The target was a type II toxin-antitoxin system toxin of the RelE/ParE family from Chryseobacterium, possibly one domain of the full protein. Its site was a helical surface with aliphatic and aromatic side chains beside several acidic ones.

Target sequence: MQERQAVVISEDVLDYLAELSYVLFKNGYFDYFENALNYVDDIYNDIFRYIYIAKRIKVHAKHRDFGDFYFVIKTNRRTAWHIYFIEKDKIYYITKILNNHLETARFLNM

Starting nanobody (VHH): DVQLVESGGGLVQPGGSLRLSCAASESIGRFFSVAWYRQGPGEQRELVAVINVIGITYYADSVKGRFTISRDNAKNMVYLLMSNLRPEDTAVYYCNRASKNPWGQGTQVTVSS

Here is the predicted structure of the unmutated complex.
């Protein structure tokens, strides 16, 4: 039996996720707050699932402050979330989250 | 699927307090947001309070400063502490996984002299 490495989500990513459902609802991406909540809950849970099985992609040198690798969680046909991480001392650290439409957009990052 | 069961409702005078409880039936290893809703007579079900997977809370404007949602992960419980209750808080209260089926039976809260 092999033990899976622990996953630690950084405070910056936690803060982002904490606000994300409200921001998505307030800005009209969902008609009902419940749908925004479910959307963010799914991303949160998928981080813990996908880090062990998803294709990891090496982060470009110019973005090394995001992390060493990332993987992608697709939530619909047009939206994919990039989950950045580092591996240190047998722990995965989730360091940044961005979506493919809003890498530079401010309102989803708050 | 996780079943959520509401309890703790009752009859209380205006200005009083109640604490509602939301218990998970069996499945406890899943992380999800939990919300309290209420439905008054002839009204649509409305969102009252949310605690998300990270523990951040959100409240309807009508209950801010009076209601507090909290979570005890060790007991798989979510609570709604209702203070300074008013007659307009009278409703059946439900806890749910962000408006997902199935819904519980709810717990009646009646605020009356």
């Amino acid at each position: 039996m092999q033990e899976r490495q622990a996953v630690v989500i950084s405070e910056d990513v936690l803060d982002y996720l904490a606000e994300l459902s409200y921001v998505l609802f307030k800005n009209g991406y969902f008609d009902y707050f419940e749908n925004a909540l479910n959307y963010v809950d799914d991303i949160y849970n998928d981080i813990f699932r996908y880090i062990y099985i998803a294709k990891r992609i090496k982060v470009h040198a110019k973005h090394r402050d995001f992390g060493d690798f990332y993987f992608v969680i697709k939530t619909n046909r047009r939206t994919a979330w990039h989950i950045y991480f580092i591996e240190k001392d047998k722990i995965y650290y989730i360091t940044k989250i961005l979506n493919n439409h809003l890498e530079t957009a401010r309102f989803l990052n708050m | 699927d996780v079943q959520l069961v509401e309890s703790g409702g009752g009859l209380v005078q205006p200005g009083g307090s109640l604490r509602l409880s939301c218990a998970a039936s069996e499945s406890i290893g899943r992380f999800f947001s939990v919300a309290w809703y209420r439905q008054g007579p002839g009204e649509q079900r409305e969102l009252v309070a949310v605690i998300n997977v990270i523990g951040i809370t959100y409240y309807a404007d009508s209950v801010k400063g009076r209601f507090t949602i909290s979570r005890d992960n060790a007991k798989n419980m979510v609570y709604l502490l209702m203070s300074n209750l008013r007659p307009e808080d009278t409703a059946v209260y439900y806890c749910n996984r962000a408006s997902k089926n199935p819904w519980g039976q709810g717990t009646q809260v009646t605020v009356s002299s």

Numbering ran sequentially along each chain, without an antibody scheme. All structures and binding effects, however plausible, were computed rather than measured. Each candidate was compared with the parent sequence, the best design up to that point.

## Candidate 1: S33V

Binder Ser33, in CDR1, hydrogen-bonded to target Asp41, partly through its backbone. With S33V, predicted binding was weaker. No reliable pose emerged, perhaps because valine lost the hydroxyl without reaching anything new.

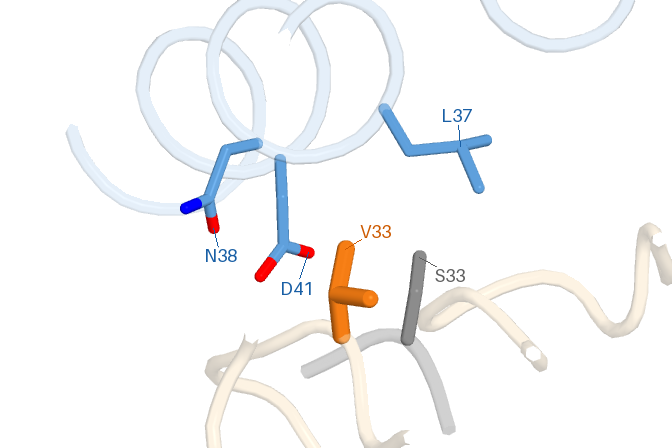
S33V beside target Leu37, Asn38 and Asp41, with the old side chain gray, the new one orange and target residues blue. In every panel, a dashed line is a polar contact in that particular model; the text goes by what most predictions agree on, which may be fewer bonds.

## Candidate 2: S33Y

S33Y placed an aromatic ring at the same Asp41-binding position. The candidate came out far ahead in the prediction and became the parent sequence. Tyr33 hydrogen-bonded to target Ser21 and packed against Ser21, Leu37 and Val40. The pose shifted, bringing binder Phe32 onto target Leu17 and Ala18. Greater nonpolar burial probably outweighed the hydrogen bonds given up.

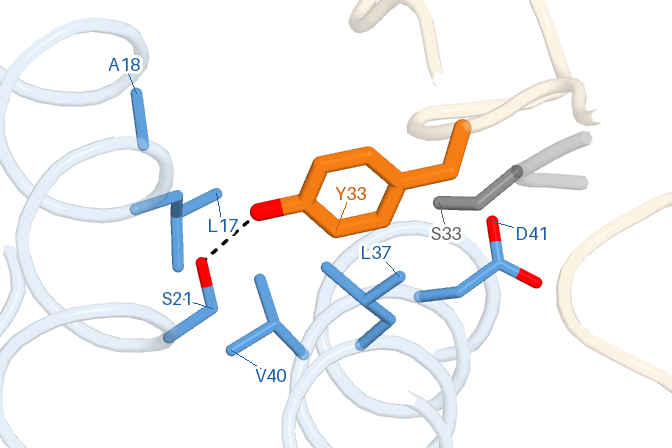
S33Y with target Ser21, Leu37, Val40 and Asp41.

## Candidate 3: I54V

Binder Ile54, in CDR2, rested on target Leu14. Shortened by I54V, the design underperformed in silico. Valine still touched Leu14 but presumably covered less of it.

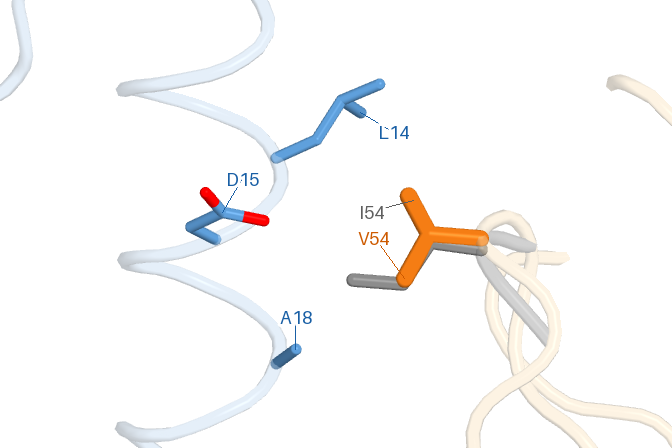
I54V with target Leu14, Asp15 and Ala18.

## Candidate 4: Y33S and V34M

Y33S removed the ring lying against target Ser21, Leu37 and Val40, while V34M changed a CDR1 neighbor with no stable target contact. The pair came out behind in the prediction. Ser33 bonded to target Asp41 again, Met34 made no lasting contact, and binder Phe32 and Lys100 lost polar links to Asp41. Loss of the ring was the likely cause, although methionine was not tested alone.

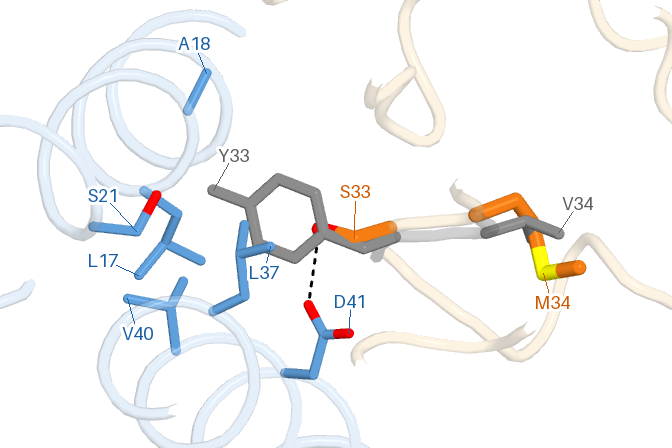
Y33S and V34M with target Ser21, Leu37, Val40 and Asp41.

## Candidate 5: I54A

I54A cut the binder side chain on target Leu14 down to a methyl group. Predicted binding weakened. Alanine had no persistent contact, suggesting that this position needed length to cover Leu14.

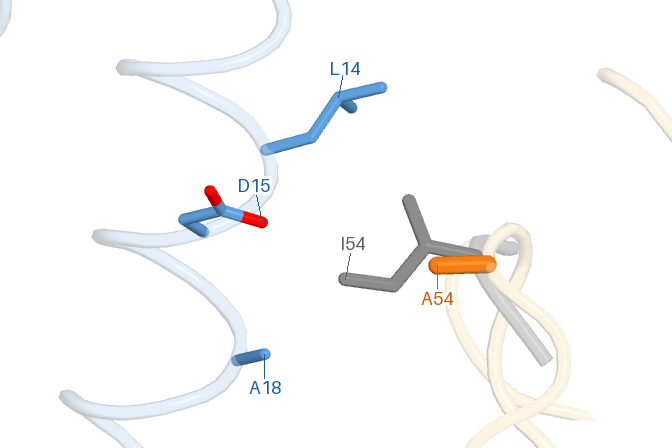
I54A with target Leu14, Asp15 and Ala18.

## Candidate 6: Y58I and R97W

Y58I replaced a CDR2 ring packed against target Phe33. R97W replaced a CDR3 arginine that formed a salt bridge with target Asp41 and a hydrogen bond with Asn45. Together they underperformed in silico. Ile58 still met Phe33, but Trp97 found no steady partner, and binder Tyr33 left target Ser21 and Val40 for Asn38. Either substitution could have been responsible.

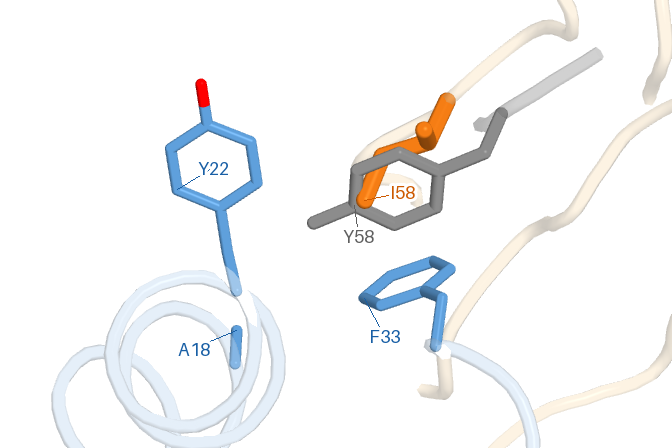
Y58I with target Ala18, Tyr22 and Phe33.

## Candidate 7: F31G and Y33H

In CDR1, F31G removed a ring that only grazed target Asp41 and Tyr44, and Y33H altered the one against Ser21, Leu37 and Val40. Predicted binding was far weaker, and no dependable pose was found. Glycine may have loosened the loop, or the smaller, more polar histidine may have packed poorly.

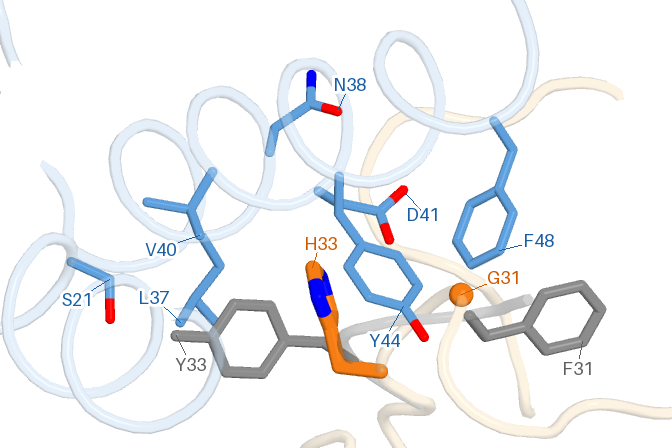
Y33H and F31G, laid onto the earlier design's pose, with target Ser21, Leu37, Asp41 and Tyr44.

## Candidate 8: F32N and Y58I

F32N and Y58I replaced two binder rings: Phe32, nestled among target Leu17, Ala18, Val40, Asp41 and Tyr44, and Tyr58, on target Phe33. The candidate fell far behind in the prediction and could not be placed with confidence. A small amide plausibly suited that largely nonpolar patch poorly, although Y58I may have contributed.

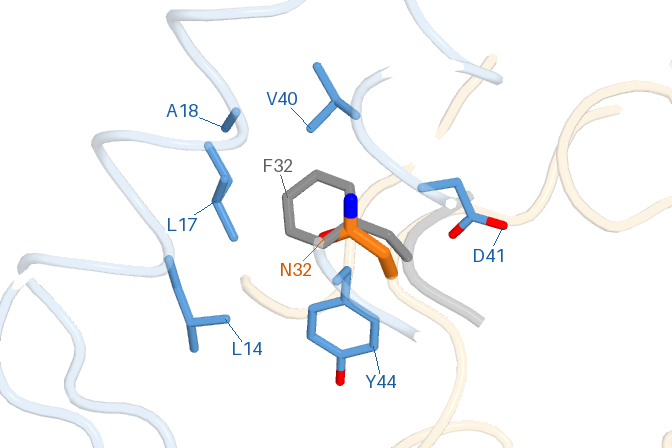
F32N with target Leu17, Ala18, Val40, Asp41 and Tyr44.

## Candidate 9: N52A

Binder Asn52, in CDR2, brushed target Ala18. N52A left predicted binding essentially unchanged, and the parent sequence was kept. Alanine made no stable contact, so the amide had apparently contributed little.

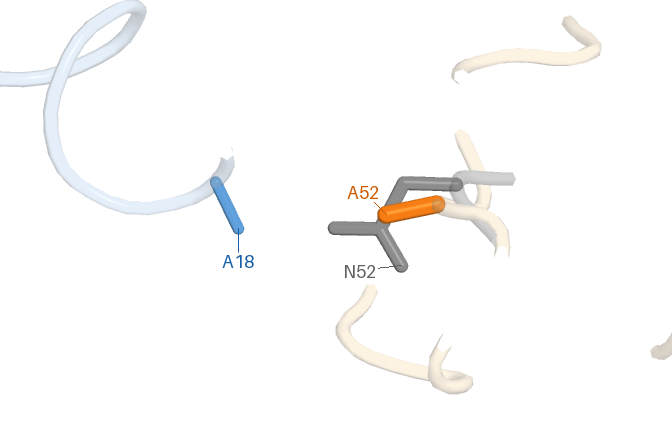
N52A with target Ala18.

## Candidate 10: R97K

R97K kept the charge of binder Arg97, which engaged target Asp41 and Asn45. The candidate performed about equally in silico and was not adopted. Lysine held neither contact, suggesting that both were dispensable or offset by other changes, such as binder Ile54 settling on target Ala18.

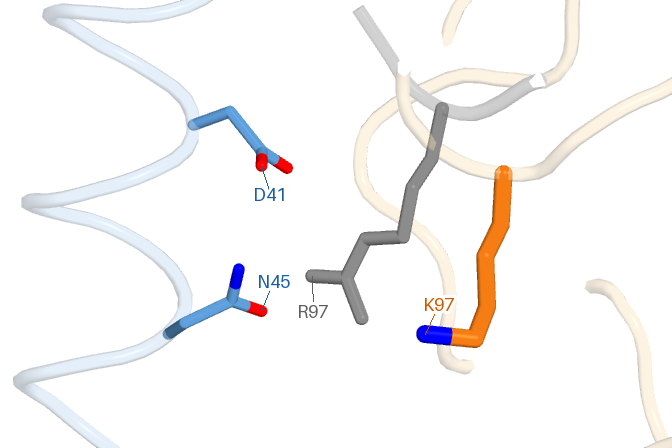
R97K with target Asp41 and Asn45.

## Candidate 11: V53Y and I56V

V53Y and I56V altered two marginal CDR2 contacts, Val53 with target Leu14 and Tyr44, and Ile56 with Ala18. Predicted binding was much weaker. Tyr53 packed against Leu14, while Val56 had no lasting contact. These contacts did not explain so large a drop.

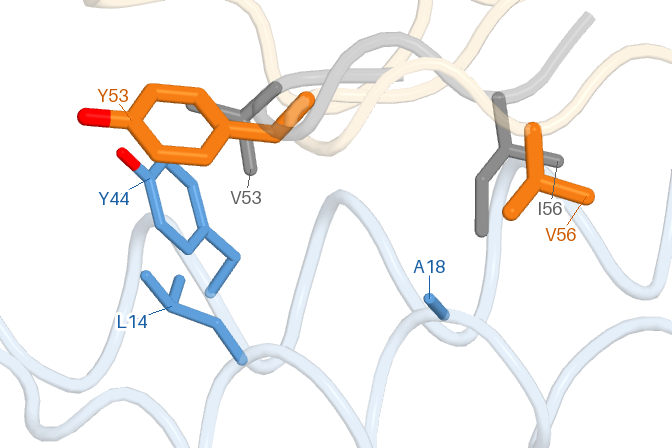
V53Y and I56V with target Leu14, Ala18 and Tyr44.

## Candidate 12: I56T and K100R

I56T changed the binder residue skimming target Ala18. K100R changed a CDR3 lysine that lay against target Asn38 and formed salt bridges with Asp41 and Asp42. The pair outperformed the parent sequence in silico and replaced it. Thr56 made no steady contact, whereas Arg100 kept both bridges, packed against Asp41 and hydrogen-bonded to the Asn38 backbone. The guanidinium group, with its extra hydrogen-bond donors, may have suited this acidic patch, but neither substitution was isolated.

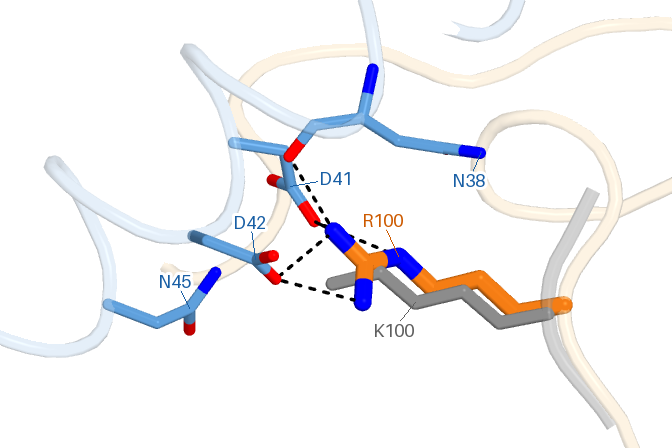
K100R with target Asn38, Asp41 and Asp42.

## Candidate 13: N52F

N52F put a ring where binder Asn52 had only light contact with target Ala18. Predicted binding was stronger, and the substitution was carried forward. Phe52 packed against target Ala18, Ser21 and Leu37, probably filling space that asparagine and alanine had left open. Binder Tyr33 now lay against target Leu37 and Asp41 and hydrogen-bonded to Asn38.

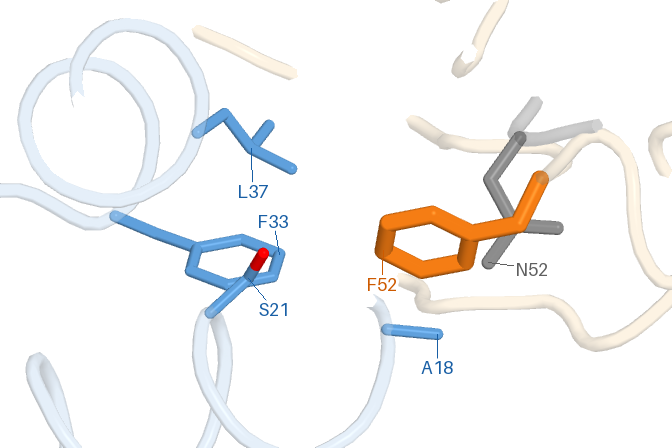
N52F with target Ala18, Ser21, Phe33 and Leu37.

## Candidate 14: F32P and Y33F

F32P replaced the binder ring among target Leu17, Ala18, Val40, Asp41 and Tyr44, and Y33F removed the hydroxyl from the residue bonded to Asn38. The candidate came out far behind in the prediction. Pro32 retained only Tyr44, and its new neighbor only Leu37. Lost packing, proline's backbone constraint and the missing hydrogen bond could each have contributed.

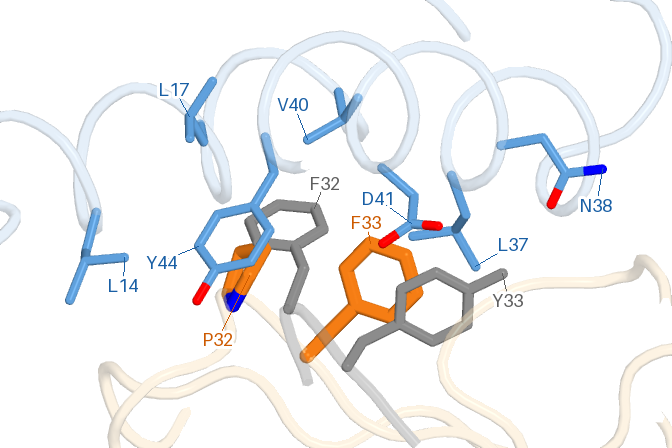
F32P and Y33F with target Leu17, Leu37, Asn38, Val40 and Tyr44.

## Candidate 15: F52I

Binder Phe52 covered target Ala18, Ser21 and Leu37. The F52I candidate underperformed in silico. Isoleucine kept Ala18 and Leu37 but missed Ser21, suggesting that the broader ring filled this space better.

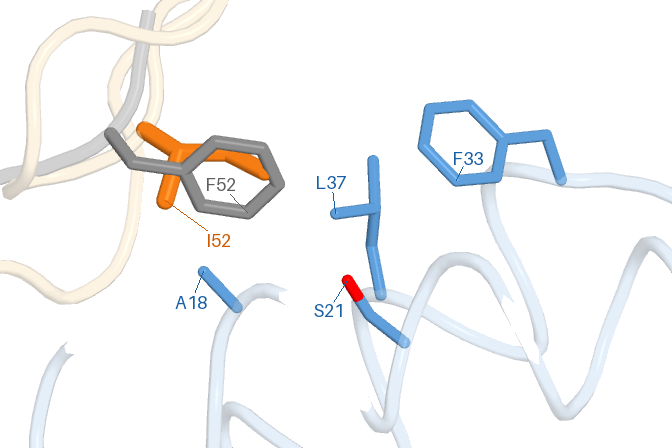
F52I with target Ala18, Ser21, Phe33 and Leu37.

## Candidate 16: I54E

I54E introduced a negative charge at binder Ile54, which now packed against target Glu11 and Leu14. Predicted binding was about the same, and the parent sequence stood. Glu54 lay against Leu14 and Asp15, close to the latter's like charge. Its longer side chain may have preserved packing that valine and alanine could not, offsetting any repulsion.

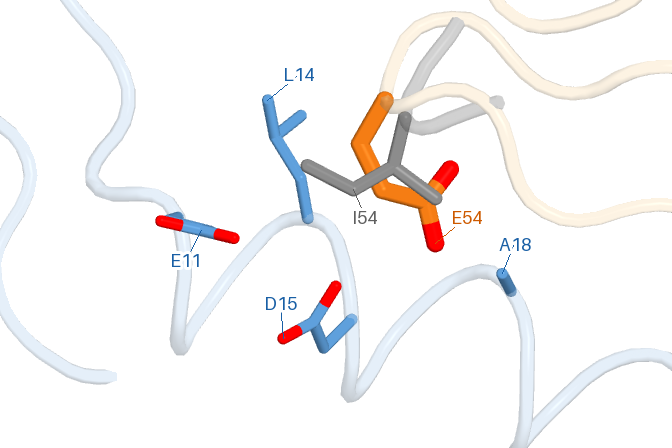
I54E with target Glu11, Leu14, Asp15 and Ala18.

## Final design and target preferences

Candidate 13 was the best overall, carrying S33Y, N52F, I56T and K100R. It came out far ahead of the starting nanobody in the prediction, with a confidently modelled interface.

Final sequence: DVQLVESGGGLVQPGGSLRLSCAASESIGRFFYVAWYRQGPGEQRELVAVIFVIGTTYYADSVKGRFTISRDNAKNMVYLLMSNLRPEDTAVYYCNRASRNPWGQGTQVTVSS

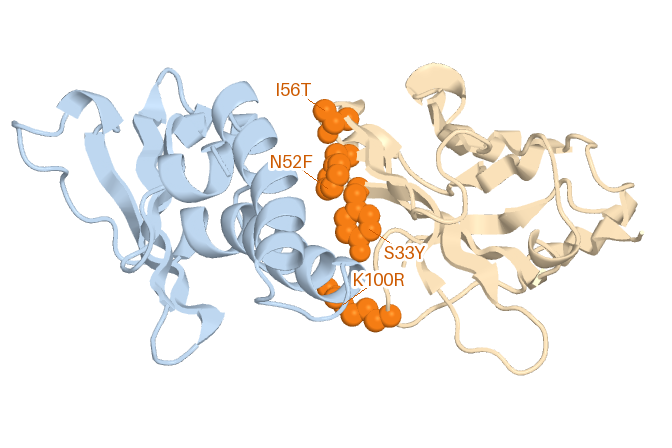
The final complex, with the target pale blue, the binder pale orange and side chains differing from the start as orange spheres.

The predictions favored aromatic binder residues over the target's nonpolar patch: Phe32 among Leu17, Ala18, Val40 and Tyr44, Tyr33 against Leu37 with a hydrogen bond to Asn38, and Phe52 across Ala18, Ser21 and Leu37. Only positions 33 and 52 had support from single substitutions. Binder position 54 appeared to need enough length to cover target Leu14, with isoleucine and glutamate comparable. The best design also set binder Tyr58 against target Tyr22 and Phe33, and Arg100 against the acidic Asp41 and Asp42, although neither was tested alone.

The predictions disfavored serine or valine at binder position 33, isoleucine in place of Phe52, and valine or alanine at 54. The largest predicted losses came from paired substitutions that removed Phe32, combined F31G with Y33H, or combined V53Y with I56V.